# Minibinder swaps against a four-helix bundle protein from Acidobacteriota

Target sequence: MSIESEQLKERTMRFGLDVLCLIDTFPRTIAGDLVSRQIAKSATSVAANYRATCVARSRAEFIAKLGLVFEEADESEFWLDVAHRKPFGDRTEVKRIHLEARELRAIFGRSLGTARANAKRPRSVTNNQITK

Starting binder sequence: MLTENQKALIESAKEVLKENKDQLPKELREFIEKIAGGDLSPKVLKKLKKKKKKYIKWLFKMLKKGKFKTRKGRTAAAVLAGDMEDVEREAEQ

The predicted pose of the binder on its target:
């Protein structure tokens, strides 16, 4: 497990927690509650699915789980954009957390592209067998 | 004279139609068309109070099912739901 992987586990956890704190500032209305539920679900799923990605048992499983992380980051970015534009919630925190969602989406989009490109390459069969 | 919330509602209604008109169920589309045309009469506001929950839930169900084709259309639908609540609450005062 890479240092970057451990840092992203912490970063995605903090993102989920920041969202859970943010939605306390949203209006207690039908639309506010619905947006709050969408963001809470997607943001915490980013963290949970990234951790699942880190323990994937195959390249196919890794790509599938990473795809879910990207989708949930994208969904989080969308709903935070809604909260920014409507507006809903604490203006400073919505803006800050929305930027984080955009950055996480970009990180996981690039990671997913790299993982898919690597899956098209033949695995080396000489790696561990030769060095023993 | 239109309130700021009413102006916002009219603008989000216009944007929803621009992006999503053909995706909207007839009842919801016709109501949004009235609002986009600037009709915020007492009759329309009474219907908004009566139907707000139905229309908001309808919009969110469509959002979840991916029925809106563009990012702008998705955003407009979510914003419209909030604007309907703001105008309805304002009208209750």

Nothing here has been measured: all structures and all effects on binding are a model's predictions.

## Contacts near target Thr29 and Gln38

The first mutant carries E85R, in helix 4 of the binder. The original glutamate lies against target Thr29, Ile30 and Ala31, hydrogen bonding to Thr29 and to the backbone of the other two. Predicted affinity falls sharply, and the model cannot place the mutant reliably. Ile30 and Ala31 begin a target helix, where exposed backbone NH groups typically welcome a carboxylate. Arginine, a positively charged donor, probably cannot fill that role.

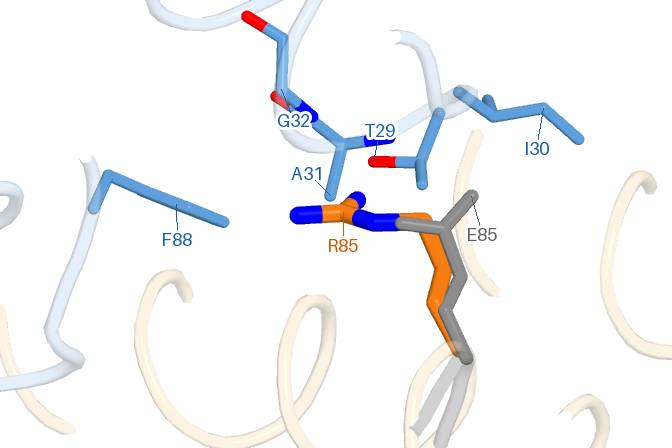
E85R laid onto the parent pose near target Thr29, Ile30 and Ala31, with the old side chain gray, the new one orange and target residues blue. Dashes in these pictures mark polar contacts in a single prediction; a bond that most other predictions lack is treated as absent in the text.

K64Q changes a lysine in binder helix 3 that only grazes target Gln38. Predicted binding is essentially unchanged, and the parent sequence stays as it is. Glutamine makes the same marginal contact, which suggests that the charge here matters little.

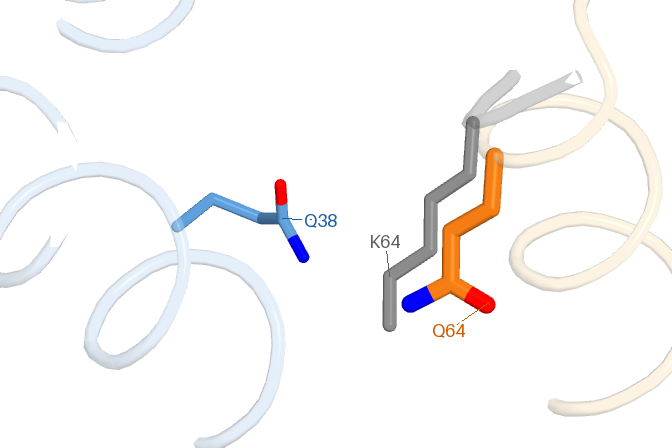
K64Q beside target Gln38.

E85F puts an aromatic ring in place of the binder glutamate that bonds to target Thr29 and the adjoining backbone. Predicted binding is greatly reduced. No dependable pose emerges. Phenylalanine offers ample nonpolar surface but no equivalent hydrogen bonds, so covering this site is apparently not enough.

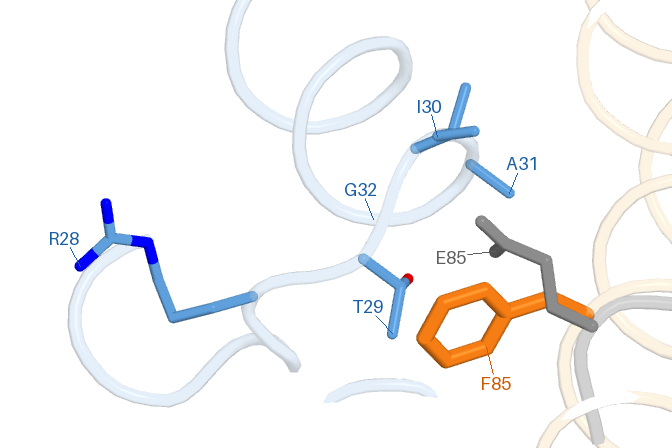
E85F laid onto the parent pose, with target Thr29, Ile30 and Ala31.

## Binder helix 4 and the face around target Phe78

In binder helix 4, R71A shortens an arginine that forms salt bridges with target Glu77 and Asp81 and rests against target Phe78. The result is a large fall in predicted affinity. Alanine keeps no consistent contact with the target, and the likely cost is the loss of both the charge pairing and the long chain that covers the ring.

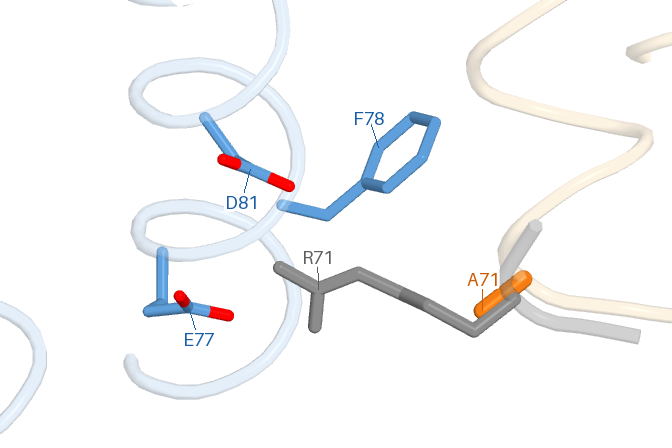
R71A with target Glu77, Phe78 and Asp81.

The next mutant combines L63I, E85L and D86E. In the parent sequence, Leu63 of helix 3 brushes target Trp79, Glu85 bonds to the target's Thr29–Ala31 segment, and Asp86 pairs with target Lys86. Predicted binding is strongly reduced, and the model settles on no trustworthy arrangement. Losing the carboxylate at binder position 85 would fit the single swaps there, but the three effects cannot be separated.

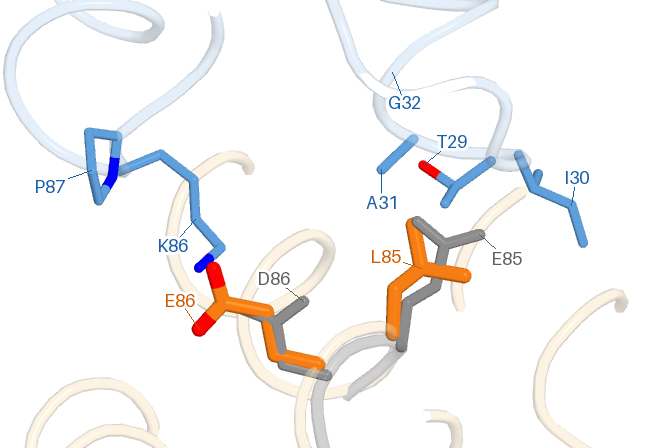
E85L and D86E laid onto the parent pose, near target Thr29, Ile30, Ala31 and Lys86.

A78I enlarges a helix 4 alanine that contacts only target Val82. Predicted binding is improved, and this mutant becomes the parent sequence. Isoleucine reaches target Phe78 and Trp79 as well as Val82, probably filling hydrophobic space that a methyl group leaves open. Nearby, binder Phe60 trades target Val35 and Trp79 for Ile30, and binder Glu85 loses its packing against target Ala31.

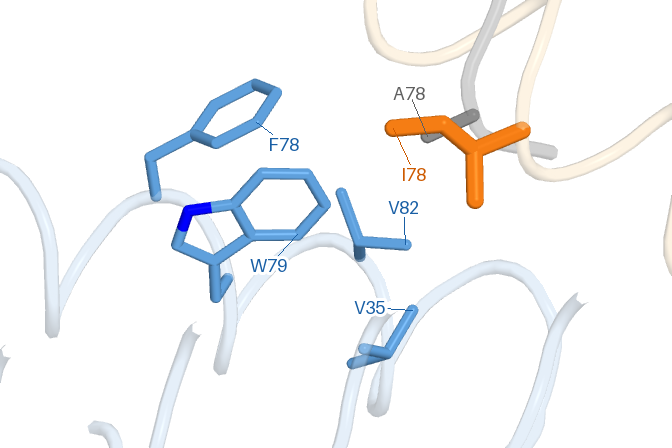
A78I among target Val35, Phe78, Trp79 and Val82.

L63M, R71I and D83Y come together. Binder Leu63 lightly contacts target Leu34 and Trp79, Arg71 engages target Glu77, Asp81 and Phe78, and Asp83 in helix 4 forms a salt bridge with target Lys86. Predicted affinity falls steeply. Met63 now lies against target Trp79 and Tyr83 against target Lys86, while Ile71 only skims target Phe78. The added packing seems a poor exchange for the salt bridges, although no single swap can be blamed.

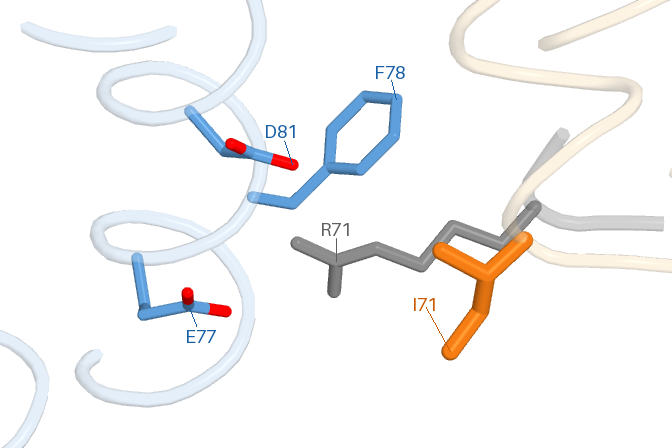
R71I with target Glu77, Phe78 and Asp81.

G82V adds a side chain to a helix 4 glycine that sits at the edge of contact with target Ala31 and Lys86. Predicted binding is reduced by a wide margin. The valine meets target Lys86 and Phe88, while binder Phe60 loses target Ile30. Extra bulk may disturb how the binder sits in this background, but the contacts alone do not explain so large a drop.

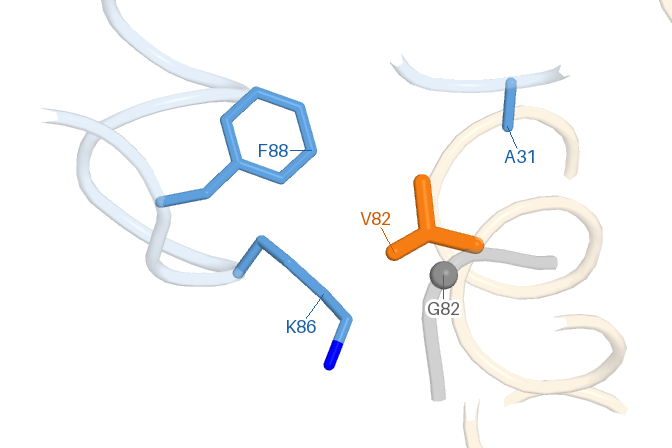
G82V near target Ala31, Lys86 and Phe88.

T75R replaces a helix 4 threonine that makes only faint contact with target Phe78, Val82 and Arg85. Predicted affinity falls markedly, and the parent sequence still carries A78I alone. The pose shifts, with the new arginine pairing with target Asp74 and Glu75 and lying against target Phe78 and Trp79. Binder Arg71 leaves target Glu77 and Phe78 for Glu75 and the backbone of Glu71. Binder Arg74 gains a hydrogen bond to target Gln38, and binder Phe60 loses target Ala31. The local chemistry looks suitable, so the cost may lie in how the rest of the binder fits after moving.

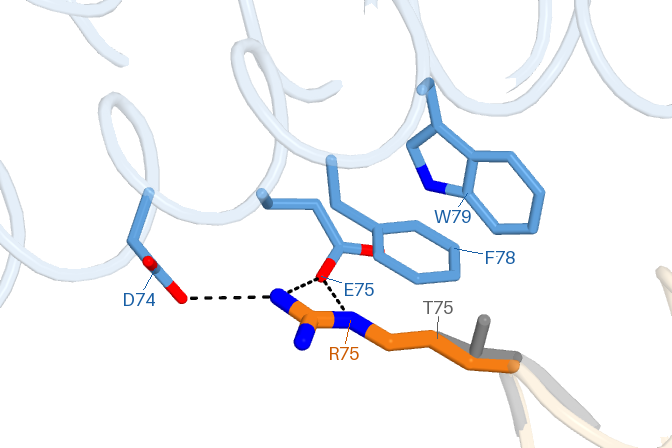
T75R with target Asp74, Glu75, Phe78 and Trp79, the old binder laid onto the new pose.

## The patch at target Ile30 and the acids beside Trp79

F60Y, A81P and E85D make up the next mutant. Binder Phe60 in helix 3 covers target Ile30, Ala31 and Leu34, Ala81 in helix 4 grazes target Ala31, and Glu85 bonds to the target's Thr29–Ala31 segment. Predicted binding is severely reduced, leaving no reliable pose to inspect. Proline may distort the helix, aspartate may be too short to reach the glutamate's partners, and the tyrosine hydroxyl may be awkward to bury. The mutant does not distinguish among these possibilities.

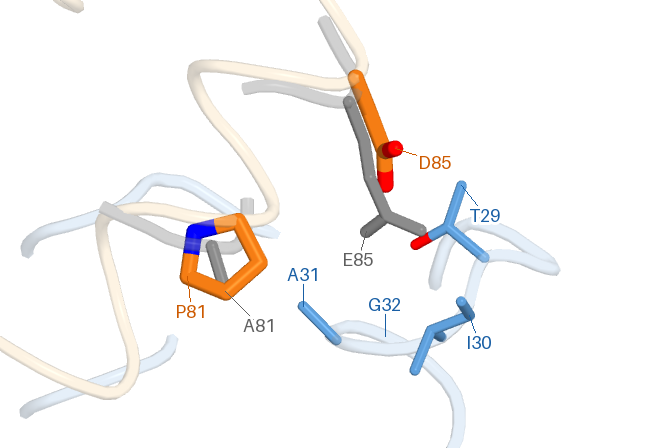
E85D and A81P laid onto the parent pose, near target Thr29, Ile30 and Ala31.

Another mutant joins I56F with T75R and G82V. Binder Ile56 in helix 3 rests on target Ile30, while Thr75 has loose contact with target Phe78, Val82 and Arg85, and Gly82 with target Ala31 and Lys86. Predicted affinity rises, and all three swaps enter the parent sequence.

The pose shifts, and Arg75 again pairs with target Asp74 and Glu75 while covering Phe78 and Trp79. Binder Phe56 keeps the contact with target Ile30, and binder Val82 meets target Ala31 and Lys86. Binder Arg71 moves from target Glu77 and Phe78 to Glu75, binder Arg74 and Ile78 reach target Gln38, and binder Phe60 loses target Ala31. Since T75R and G82V each lower predicted affinity alone, the swaps appear to depend on one another, perhaps because the larger nonpolar side chains suit the shifted pose. I56F is not tested alone, so the credit belongs to the set.

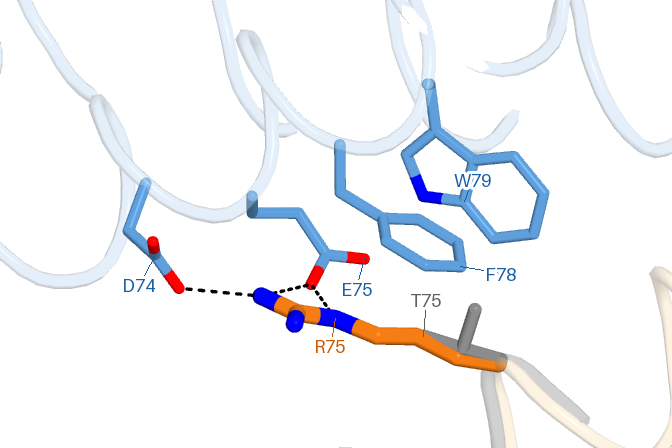
T75R with target Asp74, Glu75, Phe78 and Trp79, the old binder laid onto the new pose.

R75W exchanges the binder arginine that spans target Asp74, Glu75, Phe78 and Trp79 for tryptophan. A steep fall in predicted affinity follows, and the binder's placement becomes uncertain. An indole could in principle pack with the target's rings, but it cannot form salt bridges with the two acids, which this pose probably relies on.

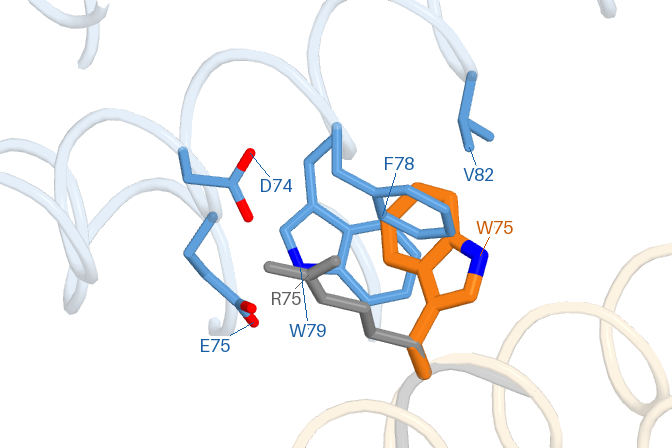
R75W laid onto the parent pose, with target Asp74, Glu75, Phe78 and Trp79.

## Binder helix 3 and its neighbors around target Leu34

L63D alters a binder leucine that now just reaches target Leu34 and Gln38. Predicted binding is reduced. Aspartate makes no lasting target contact, although binder Arg71 gains packing against target Glu75. A short, charged side chain is probably ill suited to the nonpolar surroundings of target Leu34, and it may also make the binder's helix less stable.

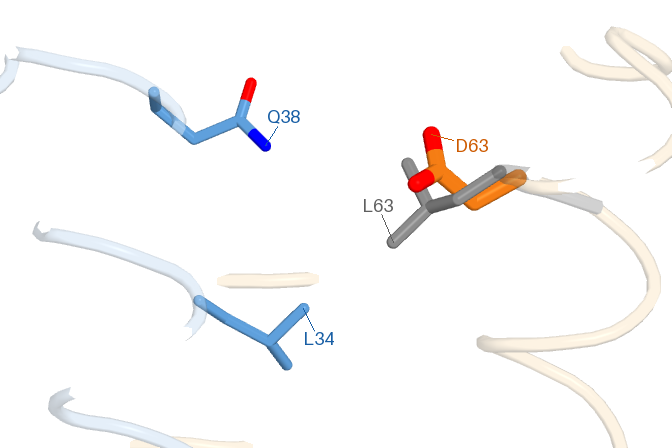
L63D near target Leu34 and Gln38.

F56V trims the binder phenylalanine that lies on target Ile30. Predicted affinity falls, so Phe56 is retained. Valine still touches target Ile30, binder Lys57 joins it there, and binder Arg71 adds packing with target Glu75. With the partner residue the same, the likely difference is that the ring covers more of it than valine can.

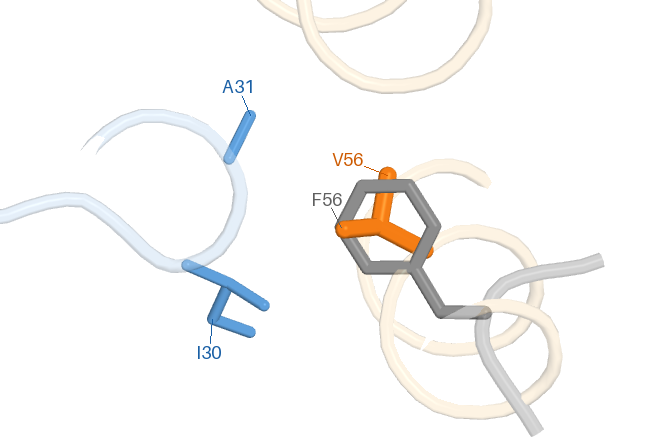
F56V beside target Ile30 and Ala31.

F60K puts lysine in place of a binder phenylalanine that contacts target Ile30 and Leu34. Predicted binding is improved, and the swap is carried into the parent sequence. The lysine makes only glancing contact with target Ile30, so its own contacts do not account for the gain. One possibility is that a flexible side chain leaves more room for its neighbors, as binder Leu59 and Leu63 both lie against target Leu34 in this design.

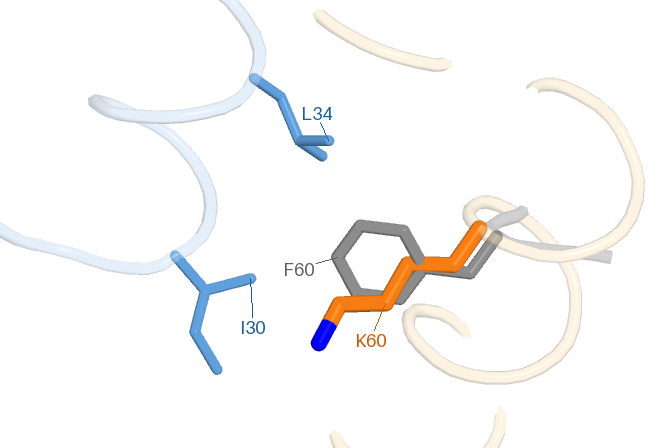
F60K near target Ile30 and Leu34.

L63Q, R75Y and E85V are made together. Binder Leu63 contacts target Leu34, Arg75 pairs with target Asp74 and Glu75 beside Phe78 and Trp79, and Glu85 bonds to the target's Thr29–Ala31 segment. Predicted binding is greatly reduced, and the swaps are dropped. Gln63 only brushes target Gln38, Tyr75 keeps the packing without the salt bridges, and Val85 touches target Ile30 without the hydrogen bonds. Target Leu34 gains binder Phe56 and Val82 but loses binder Leu59, and binder Val82 leaves target Phe88. The lost polar bonds are a plausible cause, in line with the single swaps at 75 and 85, though the individual shares are unknown.

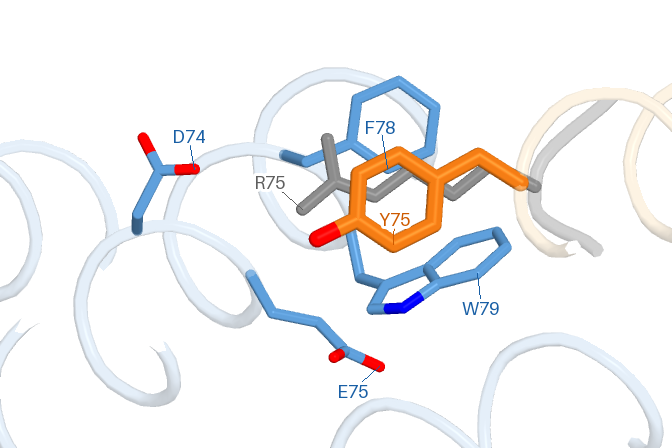
R75Y with target Asp74, Glu75, Phe78 and Trp79.

## The whole interface

The best design carries I56F, F60K, T75R, A78I and G82V. Its predicted binding is greatly improved over the start, and its interface is modelled with confidence.

Final binder sequence: MLTENQKALIESAKEVLKENKDQLPKELREFIEKIAGGDLSPKVLKKLKKKKKKYFKWLKKMLKKGKFKTRKGRRAAIVLAVDMEDVEREAEQ

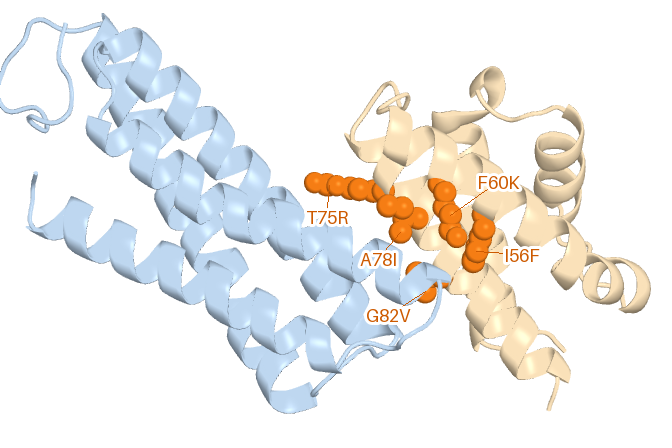
The final complex, with the target pale blue, the binder pale orange and side chains that differ from the start as orange spheres.

The predictions favor a binder that covers the target's nonpolar surface while satisfying the polar groups around it. At target Thr29 and the backbone of Ile30 and Ala31, they favor glutamate at binder position 85, where every mutant with a replacement fares much worse. The target's acids call for arginines: binder Arg71 pairs with Glu72 and Glu75, Arg74 with Glu75, and Arg75 with Asp74 and Glu75. Target Lys86 is met by binder Asp83 and Asp86, although neither is tested alone.

For packing, the predictions prefer isoleucine over alanine at binder position 78, beside target Trp79, with binder Val79 against target Phe78 and Trp79. They prefer phenylalanine over valine at 56, on target Ile30, and leucine over aspartate at 63, by target Leu34. Binder position 60 does better with lysine than phenylalanine in the final background, and position 64 tolerates glutamine in the starting one.

The main things to avoid are trading hydrogen bonds or salt bridges for hydrophobic bulk and assuming that new contacts mean higher predicted affinity. Binder Arg75 and Val82 each add contacts, yet the predictions favor them only in the combination that also includes Phe56.